# Mutating an antibody Fv against adenylate kinase isoenzyme 6

The target is the enzyme adenylate kinase isoenzyme 6. The modelled site spans helices, strands and a loop, and is rich in aspartate and glutamate.

Target sequence: MKRPNILLTGTPGVGKSTLGKELSTRTGLSYVNVGELAQEGQLYDGYDEEYQCPILDEDRVVDELDEKMEEGGVIVDYHGCDLFPERWFHIVFVLRTDNTQLYTRLESRGYTGKKLHDNVQCEIFQTIYEEAMEAYREEIVHQLPNNTPEELEQNLEQITQWTEQWIKDHN

Starting Fv: VH: QVQLVQSGAEVKKPGASVKVSCKASGYLLRFALIHWVRQAPGQGLEWMGYIMLHYRHAKYNEKFKGKATMTSDTSASTAYMELSSLRSDDTAVYYCARSLRTRRALDYWGQGTTVTVSS VL: DIVMTQSPSTLSASVGDRVTITCKASQSIRLYLAWYQQKPGKAPKLLISDASKLQSGVPSRFSGSGSGTEFTLTISSLQPDDFATYFCQQTKSTPWTFGQGTKLEIK

This is the structural model for those sequences.
């Protein structure tokens, strides 16, 4: 049975992992957190001195996921969108969160100083959404507000319905 | 529309160095990679490496480590490749070319820069 | 390094002919293969990415197929503009190696 591949992206703090895990439960699609995958496999090539974090080794990340993505039925959770082969995804969701809520959430997660301000600024300027629109066909890129439990539930329902319809259309 | 415009032809003596530039115009994507490809006279294409213009992270074909140095000037949207300790077998056309990380192919190419090394 | 081997090295054909160029990889590259056309004195031009995806603006008479280790470029009906040298390139892992090229000549 063919099943779709979904990219969940957005700035840190917009609720990607919460949505992705619950969506996995409802749809039976496999949830993959790229940050966790990279850490577990040490899939890094270099260090970003500005943000003091490792740089992903894109060849190794792609090698790690290529077979699973070809089989289909994967939800990929990542704070970027430009790392992955375009052909992997049938739909791309960019989660959005109001600036004030994002600030509060990131602060409570321990973000401070430049890191905190840069991530909030990234969301203000819609940076991830603009990158997604450039990296993928615009007809598969969608923004979803994810500020409240009600919006989360609405997003889950819409994506679940889309997934079910996609499976019907391709099987 | 993306355009890559390279610096002009160079004639050098053995032992010298040369720096080739590749200026991108019409670039909208900050995650683009600028690759360097050489073509010796009458020969095929040889991949040398790439640099990510905005992150200055370079990846080299091992064959060219120590020979080629790739750098960038983000404010000028320009990538550079410097060849050191030139020898006559470094005579070639050197191309810059672009790829996106989401699409692994060289979709736009510069016009090429001929480097001639003669004693 | 992944070695890419093209065949034939030279191909003579007439306008209207159907031609096929083959590219073999020394190990699986899945679908990570590109095809380029190069005319004398000019930079290469991308024709096909991901083994079979036609680049925008490239005529539909060009097509690519294959996966794993064996790939083909097909021109269904040659036009005068198609006489050139063709290169394949694997883009699965660095170094992104090219095949040695196939020169397509007028018969």
């Amino acid at each position: 049975m063919k099943r779709p591949n979904i990219l969940l992206t957005g700035t840190p703090g917009v609720g990607k992992s919460t949505l992705g895990k619950e969506l996995s439960t409802r749809t039976g699609l496999s949830y993959v957190n790229v940050g966790e995958l990279a850490q577990e496999g040490q899939l890094y090539d270099g260090y970003d001195e500005e943000y003091q974090c490792p740089i992903l080794d894109e060849d190794r990340v792609v090698d790690e996921l290529d077979e699973k993505m070809e089989e289909g039925g994967v939800i990929v959770d990542y704070h970027g969108c430009d790392l992955f082969p375009e052909r992997w995804f049938h739909i791309v969701f960019v989660l959005r969160t109001d600036n004030t809520q994002l600030y509060t959430r990131l602060e409570s997660r321990g973000y401070t100083g430049k890191k905190l301000h840069d991530n909030v600024q990234c969301e203000i300027f819609q940076t991830i959404y603009e990158e997604a629109m450039e990296a993928y066909r615009e007809e598969i890129v969608h923004q979803l507000p994810n500020n409240t439990p009600e919006e989360l539930e609405q997003n889950l329902e819409q994506i679940t319905q889309w997934t079910e319809q996609w499976i019907k259309d391709h099987n | 529309q993306v355009q890559l415009v390279q610096s002009g032809a160079e004639v050098k003596k053995p032992g010298a160095s040369v720096k080739v530039s590749c200026k991108a115009s019409g670039y909208l994507l900050r995650f683009a990679l600028i690759h360097w490809v050489r073509q010796a006279p009458g020969q095929g294409l040889e991949w040398m490496g790439y640099i990510m213009l905005h992150y200055r992270h370079a990846k080299y074909n091992e064959k060219f480590k120590g020979k080629a140095t790739m750098t960038s000037d983000t404010s000028a949207s320009t990538a550079y490749m410097e060849l050191s300790s030139l020898r006559s077998d470094d005579t070639a056309v050197y191309y810059c070319a672009r790829s996106l990380r989401t699409r692994r192919a060289l979709d736009y190419w510069g016009q090429g820069t001929t480097v001639t090394v003669s004693s | 390094d992944i070695v890419m081997t093209q065949s034939p090295s030279t191909l003579s054909a007439s306008v209207g002919d159907r031609v096929t160029i083959t590219c073999k990889a020394s190990q699986s590259i899945r679908l990570y293969l590109a095809w380029y056309q190069q005319k004398p004195g000019k930079a290469p031009k991308l024709l096909i990415s991901d083994a079979s995806k036609l680049q925008s603006g490239v005529p539909s008479r060009f097509s690519g197929s294959g996966s794993g280790t064996e790939f083909t470029l097909t021109i269904s009906s040659l036009q005068p503009d198609d006489f050139a040298t063709y290169f394949c390139q694997q883009t699965k892992s660095t170094p992104w190696t090219f095949g040695q090229g196939t020169k397509l000549e007028i018969k």

All structures here are computed, and each mutation's effect is inferred from the predicted interface, not measured. Numbering is sequential along each chain. Antibody residues are marked VH or VL; all others belong to the target. Each design modifies the baseline, the best sequence so far, and is compared with it.

## Design 1

What do VH H57F in CDR-H2 and VL D50E in CDR-L2 do?

Result: Predicted binding is about unchanged, so the baseline stays. Phenylalanine cannot keep histidine's hydrogen bond to target D45, while the longer glutamate reaches R87 for a salt bridge. Loss and gain may cancel.

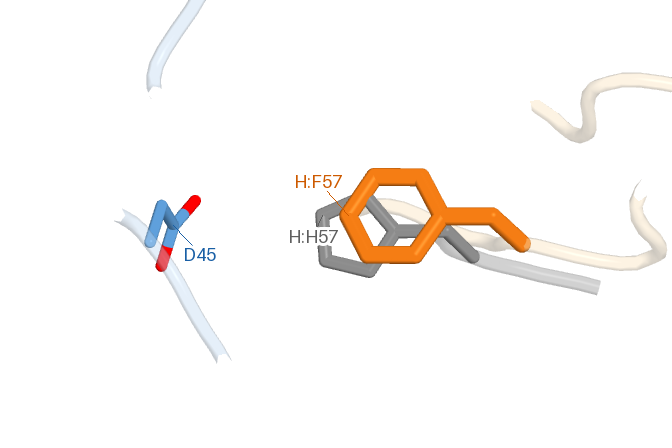
VH H57F beside target D45, with the old side chain gray, the new one orange and the target blue. Only one of the repeated predictions is pictured each time, with dashes for its possible hydrogen bonds; the discussion ignores those that don't recur across predictions.

## Design 2

How does VH L29N/R104M, in CDR-H1 and CDR-H3, fare?

Result: It is predicted to impair binding and is dropped. Asparagine trades leucine's packing against E134 for a hydrogen bond to D82. Methionine loses arginine's salt bridge to D59 and contact with V62, and the pose shifts.

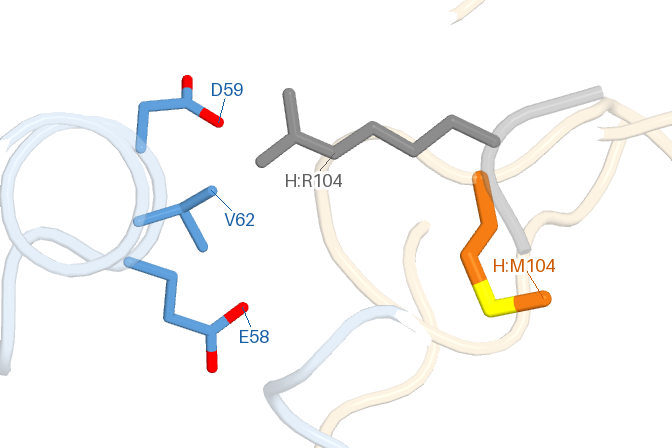
VH R104M with target E58, D59 and V62.

## Design 3

What if the same positions take VH L29K/R104I?

Result: Predicted binding holds level, and neither mutation is kept. Isoleucine also loses D59 and V62, and the pose moves, but lysine forms salt bridges with D82 and E134. These may compensate better than asparagine's hydrogen bond.

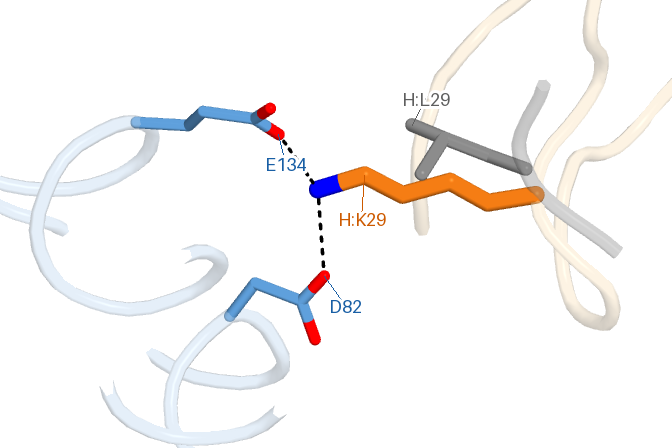
VH L29K with target D82 and E134, the old binder overlaid on the new pose.

## Design 4

What follows from VH L33F/R104K, in CDR-H1 and CDR-H3?

Result: The pair is predicted to impair binding severely and is discarded. In the baseline, leucine grazes E58 and arginine pairs with D59. The mutant cannot be placed reliably, so contacts cannot explain the drop.

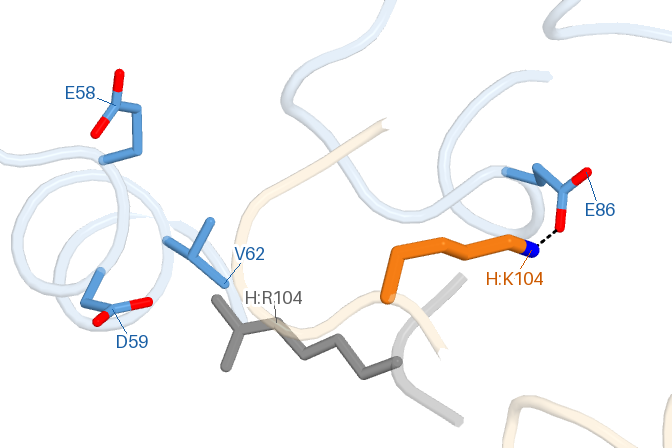
VH R104K with target E58, D59, V62 and E86.

## Design 5

Does VH L29V matter when joined by VL K53D in CDR-L2?

Result: Predicted binding hardly moves, and the baseline stands. The shorter valine only brushes E134, and aspartate forfeits lysine's salt bridge to E86. A new hydrogen bond from VH Y27 to E134 may offset some of this.

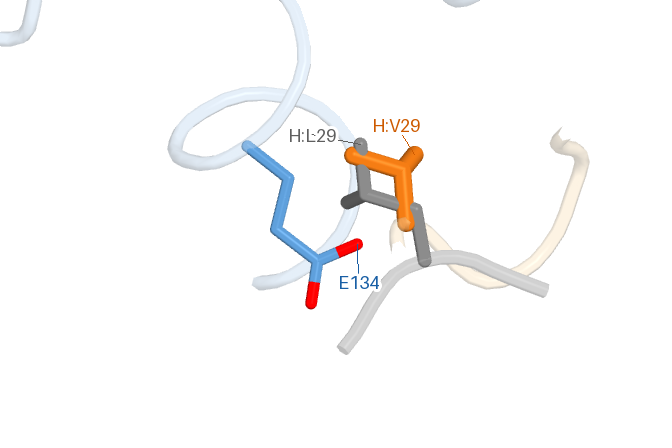
VH L29V beside target E134.

## Design 6

What about VH L29R with VL T94K in CDR-L3?

Result: This is predicted to improve binding and becomes the baseline. Arginine lies against E134 as leucine does. Where threonine scarcely reaches D59, lysine makes salt bridges with E58 and D59, plus a backbone hydrogen bond. These plausibly outweigh contacts lost at E131 and D45, though neither mutation is tested alone.

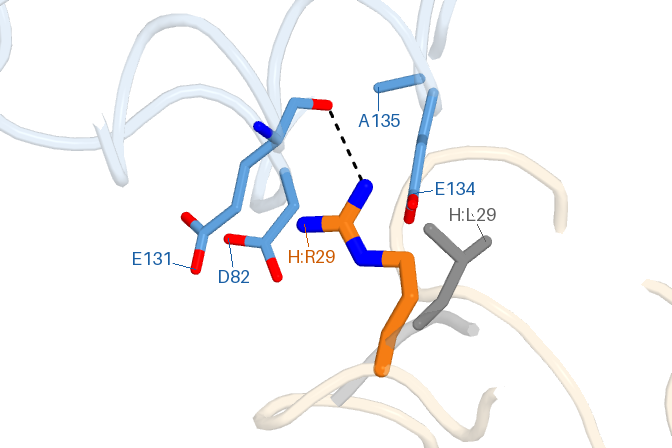
VH L29R with target D82, E131, E134 and A135.

## Design 7

What does VH F31K/Y55R do in CDR-H1 and CDR-H2?

Result: It is predicted to improve binding, and both mutations carry forward. Phenylalanine's ring, resting on acidic D82 and E131, gives way to a lysine that complements D82's charge. Arginine packs against target I55, where tyrosine has no lasting contact. The gain comes despite VH R104 losing its salt bridge to D59.

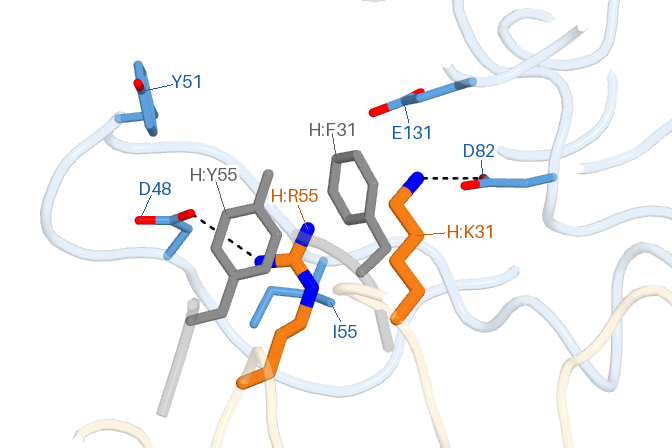
VH F31K/Y55R with target D48, I55, D82 and E131.

## Design 8

How does VH Y27K/Y50W, in those same loops, compare?

Result: The mutations are predicted to impair binding and are set aside. Lysine replaces tyrosine's hydrogen bond and packing at E134 with a salt bridge, while tryptophan loses a hydrogen bond to D59. VH R101 also loses D59 and L83. The added charge apparently cannot cover these losses.

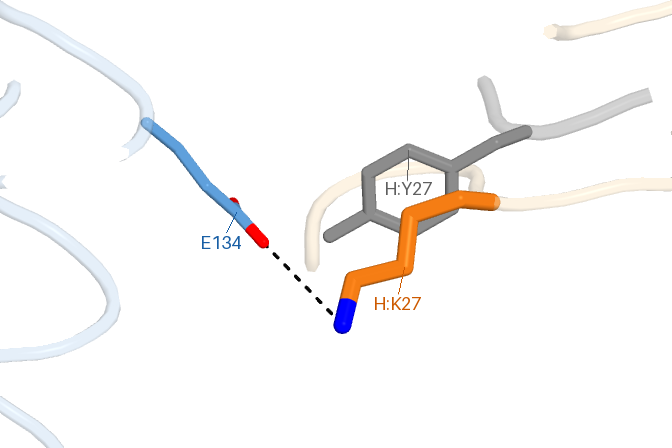
VH Y27K beside target E134.

## Design 9

What happens with VL Y32R/K92E, in CDR-L1 and CDR-L3?

Result: It is predicted to impair binding sharply, so the baseline remains. Tyrosine packs against and hydrogen-bonds to both D66 and R87. Arginine pairs with D63 and D66 but puts positive charge beside R87. Glutamate, like the lysine it replaces, makes little contact, yet sits near acidic D63. Repulsion at either position could contribute.

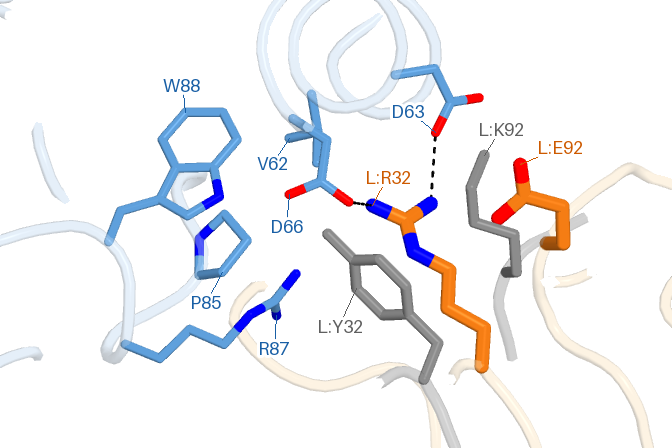
VL Y32R/K92E with target D63, D66 and R87.

## Design 10

What comes of VH A32Y/T102N, in CDR-H1 and CDR-H3?

Result: The pair is predicted to improve binding and enters the baseline. Asparagine exchanges threonine's contacts with D82 and E86 for packing against L83 and F84 and a hydrogen bond to the F84 backbone. Neither alanine nor tyrosine steadily touches the target, but nearby VH R30 settles onto E134 and A135, so an indirect effect is possible.

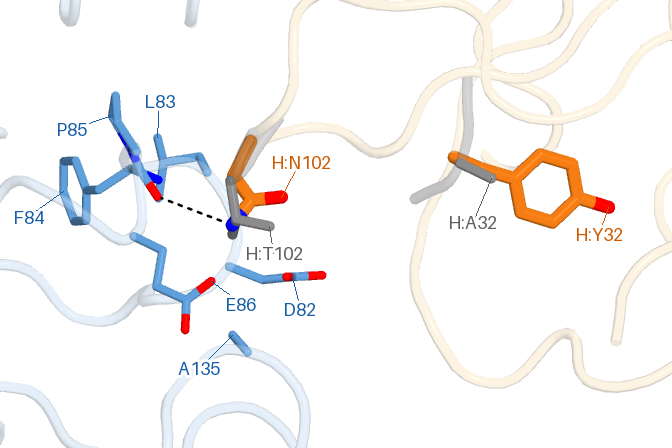
VH A32Y/T102N with target D82 through E86 and A135.

## Design 11

What if the reversal VH N102T accompanies VH H54R in CDR-H2?

Result: This is predicted to impair binding and is not kept. Threonine touches D82 and F84 but lacks asparagine's backbone hydrogen bond and L83 contact. VH position 54 has no stable contact either way, which suggests, without proving, that the asparagine matters.

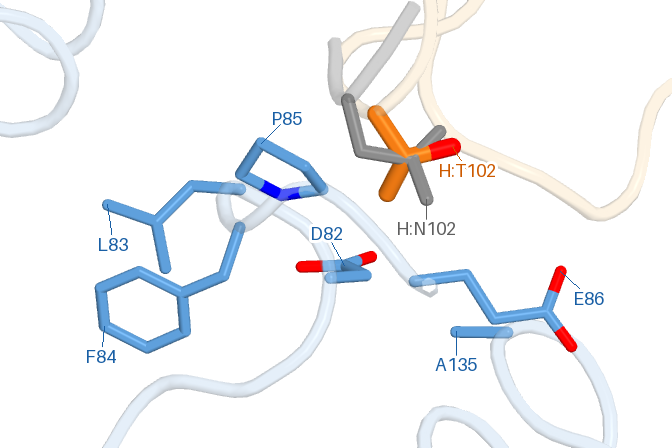
VH N102T with target D82 through E86 and A135.

## Design 12

How does CDR-H3 respond to VH R101Y/N102L?

Result: The change is predicted to impair binding greatly and is dropped. Tyrosine still touches E58 and L83 but cannot form arginine's salt bridge. Leucine packs against D82, E86 and A135, without the hydrogen bond to F84. Packing seems a poor substitute for these polar contacts.

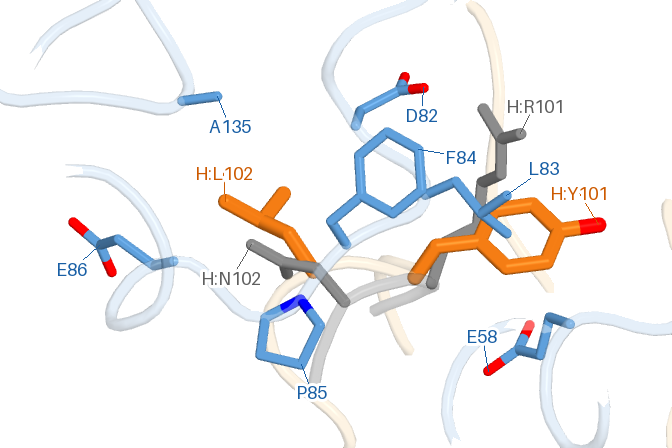
VH R101Y/N102L with target E58, D82 through E86, and A135.

## Design 13

What do VH R55H in CDR-H2 and VL R30H in CDR-L1 bring?

Result: They are predicted to impair binding, leaving the baseline in place. The VH histidine gives up a salt bridge to D48 and most contact with I55. The VL histidine turns salt bridges with D66 and E70 into hydrogen bonds. Shorter and mostly neutral, histidine probably suits these acids less well.

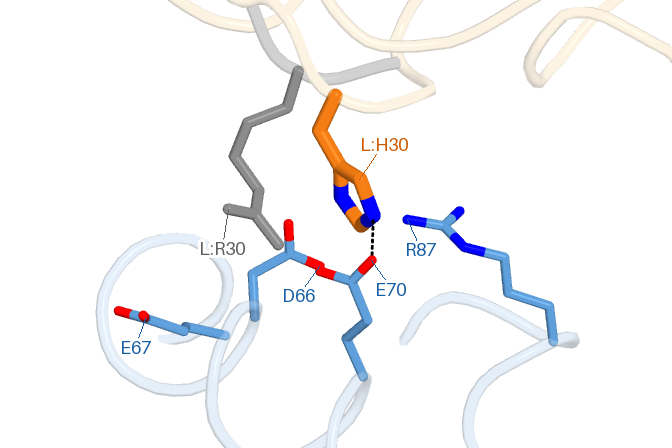
VL R30H with target D66, E67, E70 and R87.

## Design 14

Where does VH R29D/K59N, in CDR-H1 and CDR-H2, lead?

Result: It is predicted to impair binding and is discarded. Aspartate puts negative charge beside E134, arginine's salt bridge partner, and asparagine offers D45 a hydrogen bond in place of lysine's salt bridge. Both plausibly weaken the electrostatic match.

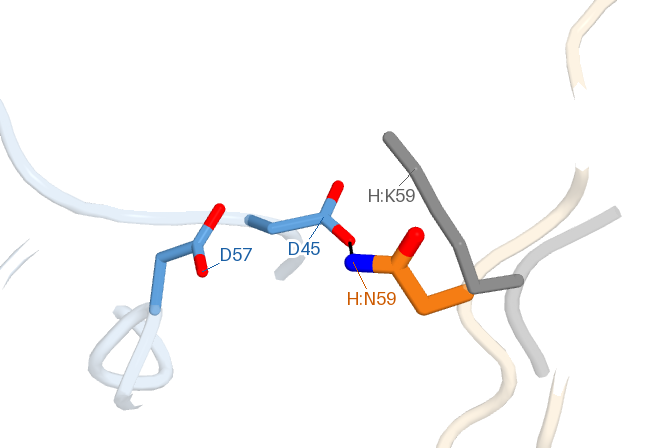
VH K59N with target D45 and D57.

## Design 15

What is the effect of VH R104H with VL Y32Q?

Result: Together they are predicted to impair binding heavily, and neither is kept. Histidine merely skims D59, whereas arginine bridges D59 and D63. Glutamine retains tyrosine's hydrogen bond to R87 but loses D66. Both loosen the modelled hold on the same acidic helix.

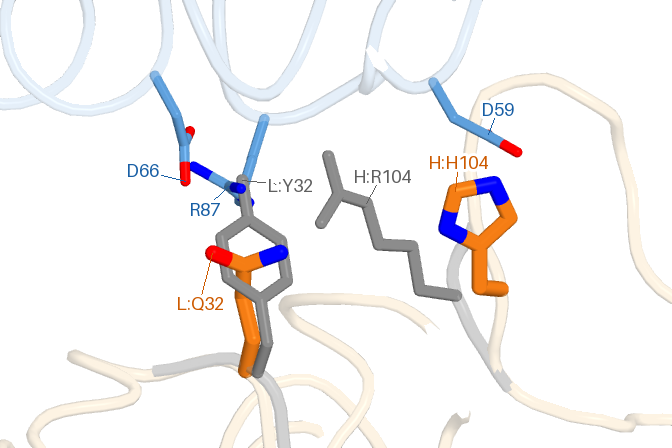
VH R104H and VL Y32Q with target D59, D66 and R87, the old binder overlaid on the new pose.

## What does this target want from a binder?

The best is design 10, carrying VH L29R/F31K/A32Y/Y55R/T102N and VL T94K. These mutations are predicted to improve binding greatly over the start, with a confidently modelled interface.

Final Fv: VH: QVQLVQSGAEVKKPGASVKVSCKASGYLRRKYLIHWVRQAPGQGLEWMGYIMLHRRHAKYNEKFKGKATMTSDTSASTAYMELSSLRSDDTAVYYCARSLRNRRALDYWGQGTTVTVSS VL: DIVMTQSPSTLSASVGDRVTITCKASQSIRLYLAWYQQKPGKAPKLLISDASKLQSGVPSRFSGSGSGTEFTLTISSLQPDDFATYFCQQTKSKPWTFGQGTKLEIK

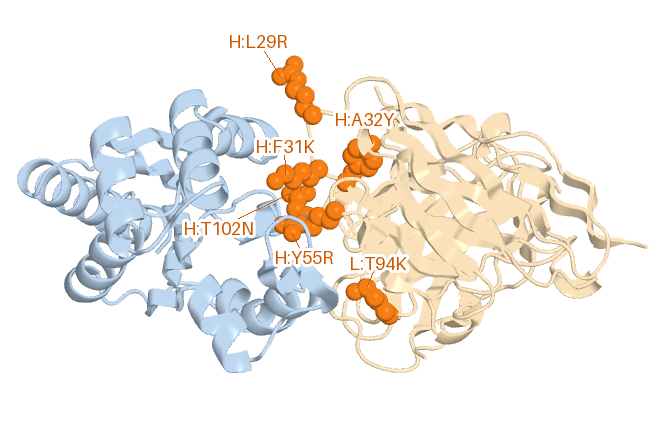
The final complex, with the target pale blue, the binder pale orange and mutated side chains as orange spheres.

The predictions favor long, positive side chains facing the target's acids. VH R29, R30 and K31 cover D82, E131 and E134, while VH R55 and K59 meet D48 and D45. VH R101 and R104, with VL R30, K92 and K94, line the stretch from E58 to E70.

Elsewhere they favor neutral hydrogen bonders: asparagine at VH 102 for the F84 backbone, and tyrosine at VL 32 to span oppositely charged D66 and R87.

They disfavor like charges beside E134 or R87, histidine in place of salt-bridging arginines, and trading CDR-H3's polar contacts for hydrophobic ones without compensation. Because the mutations come in pairs, each single-position preference remains an inference.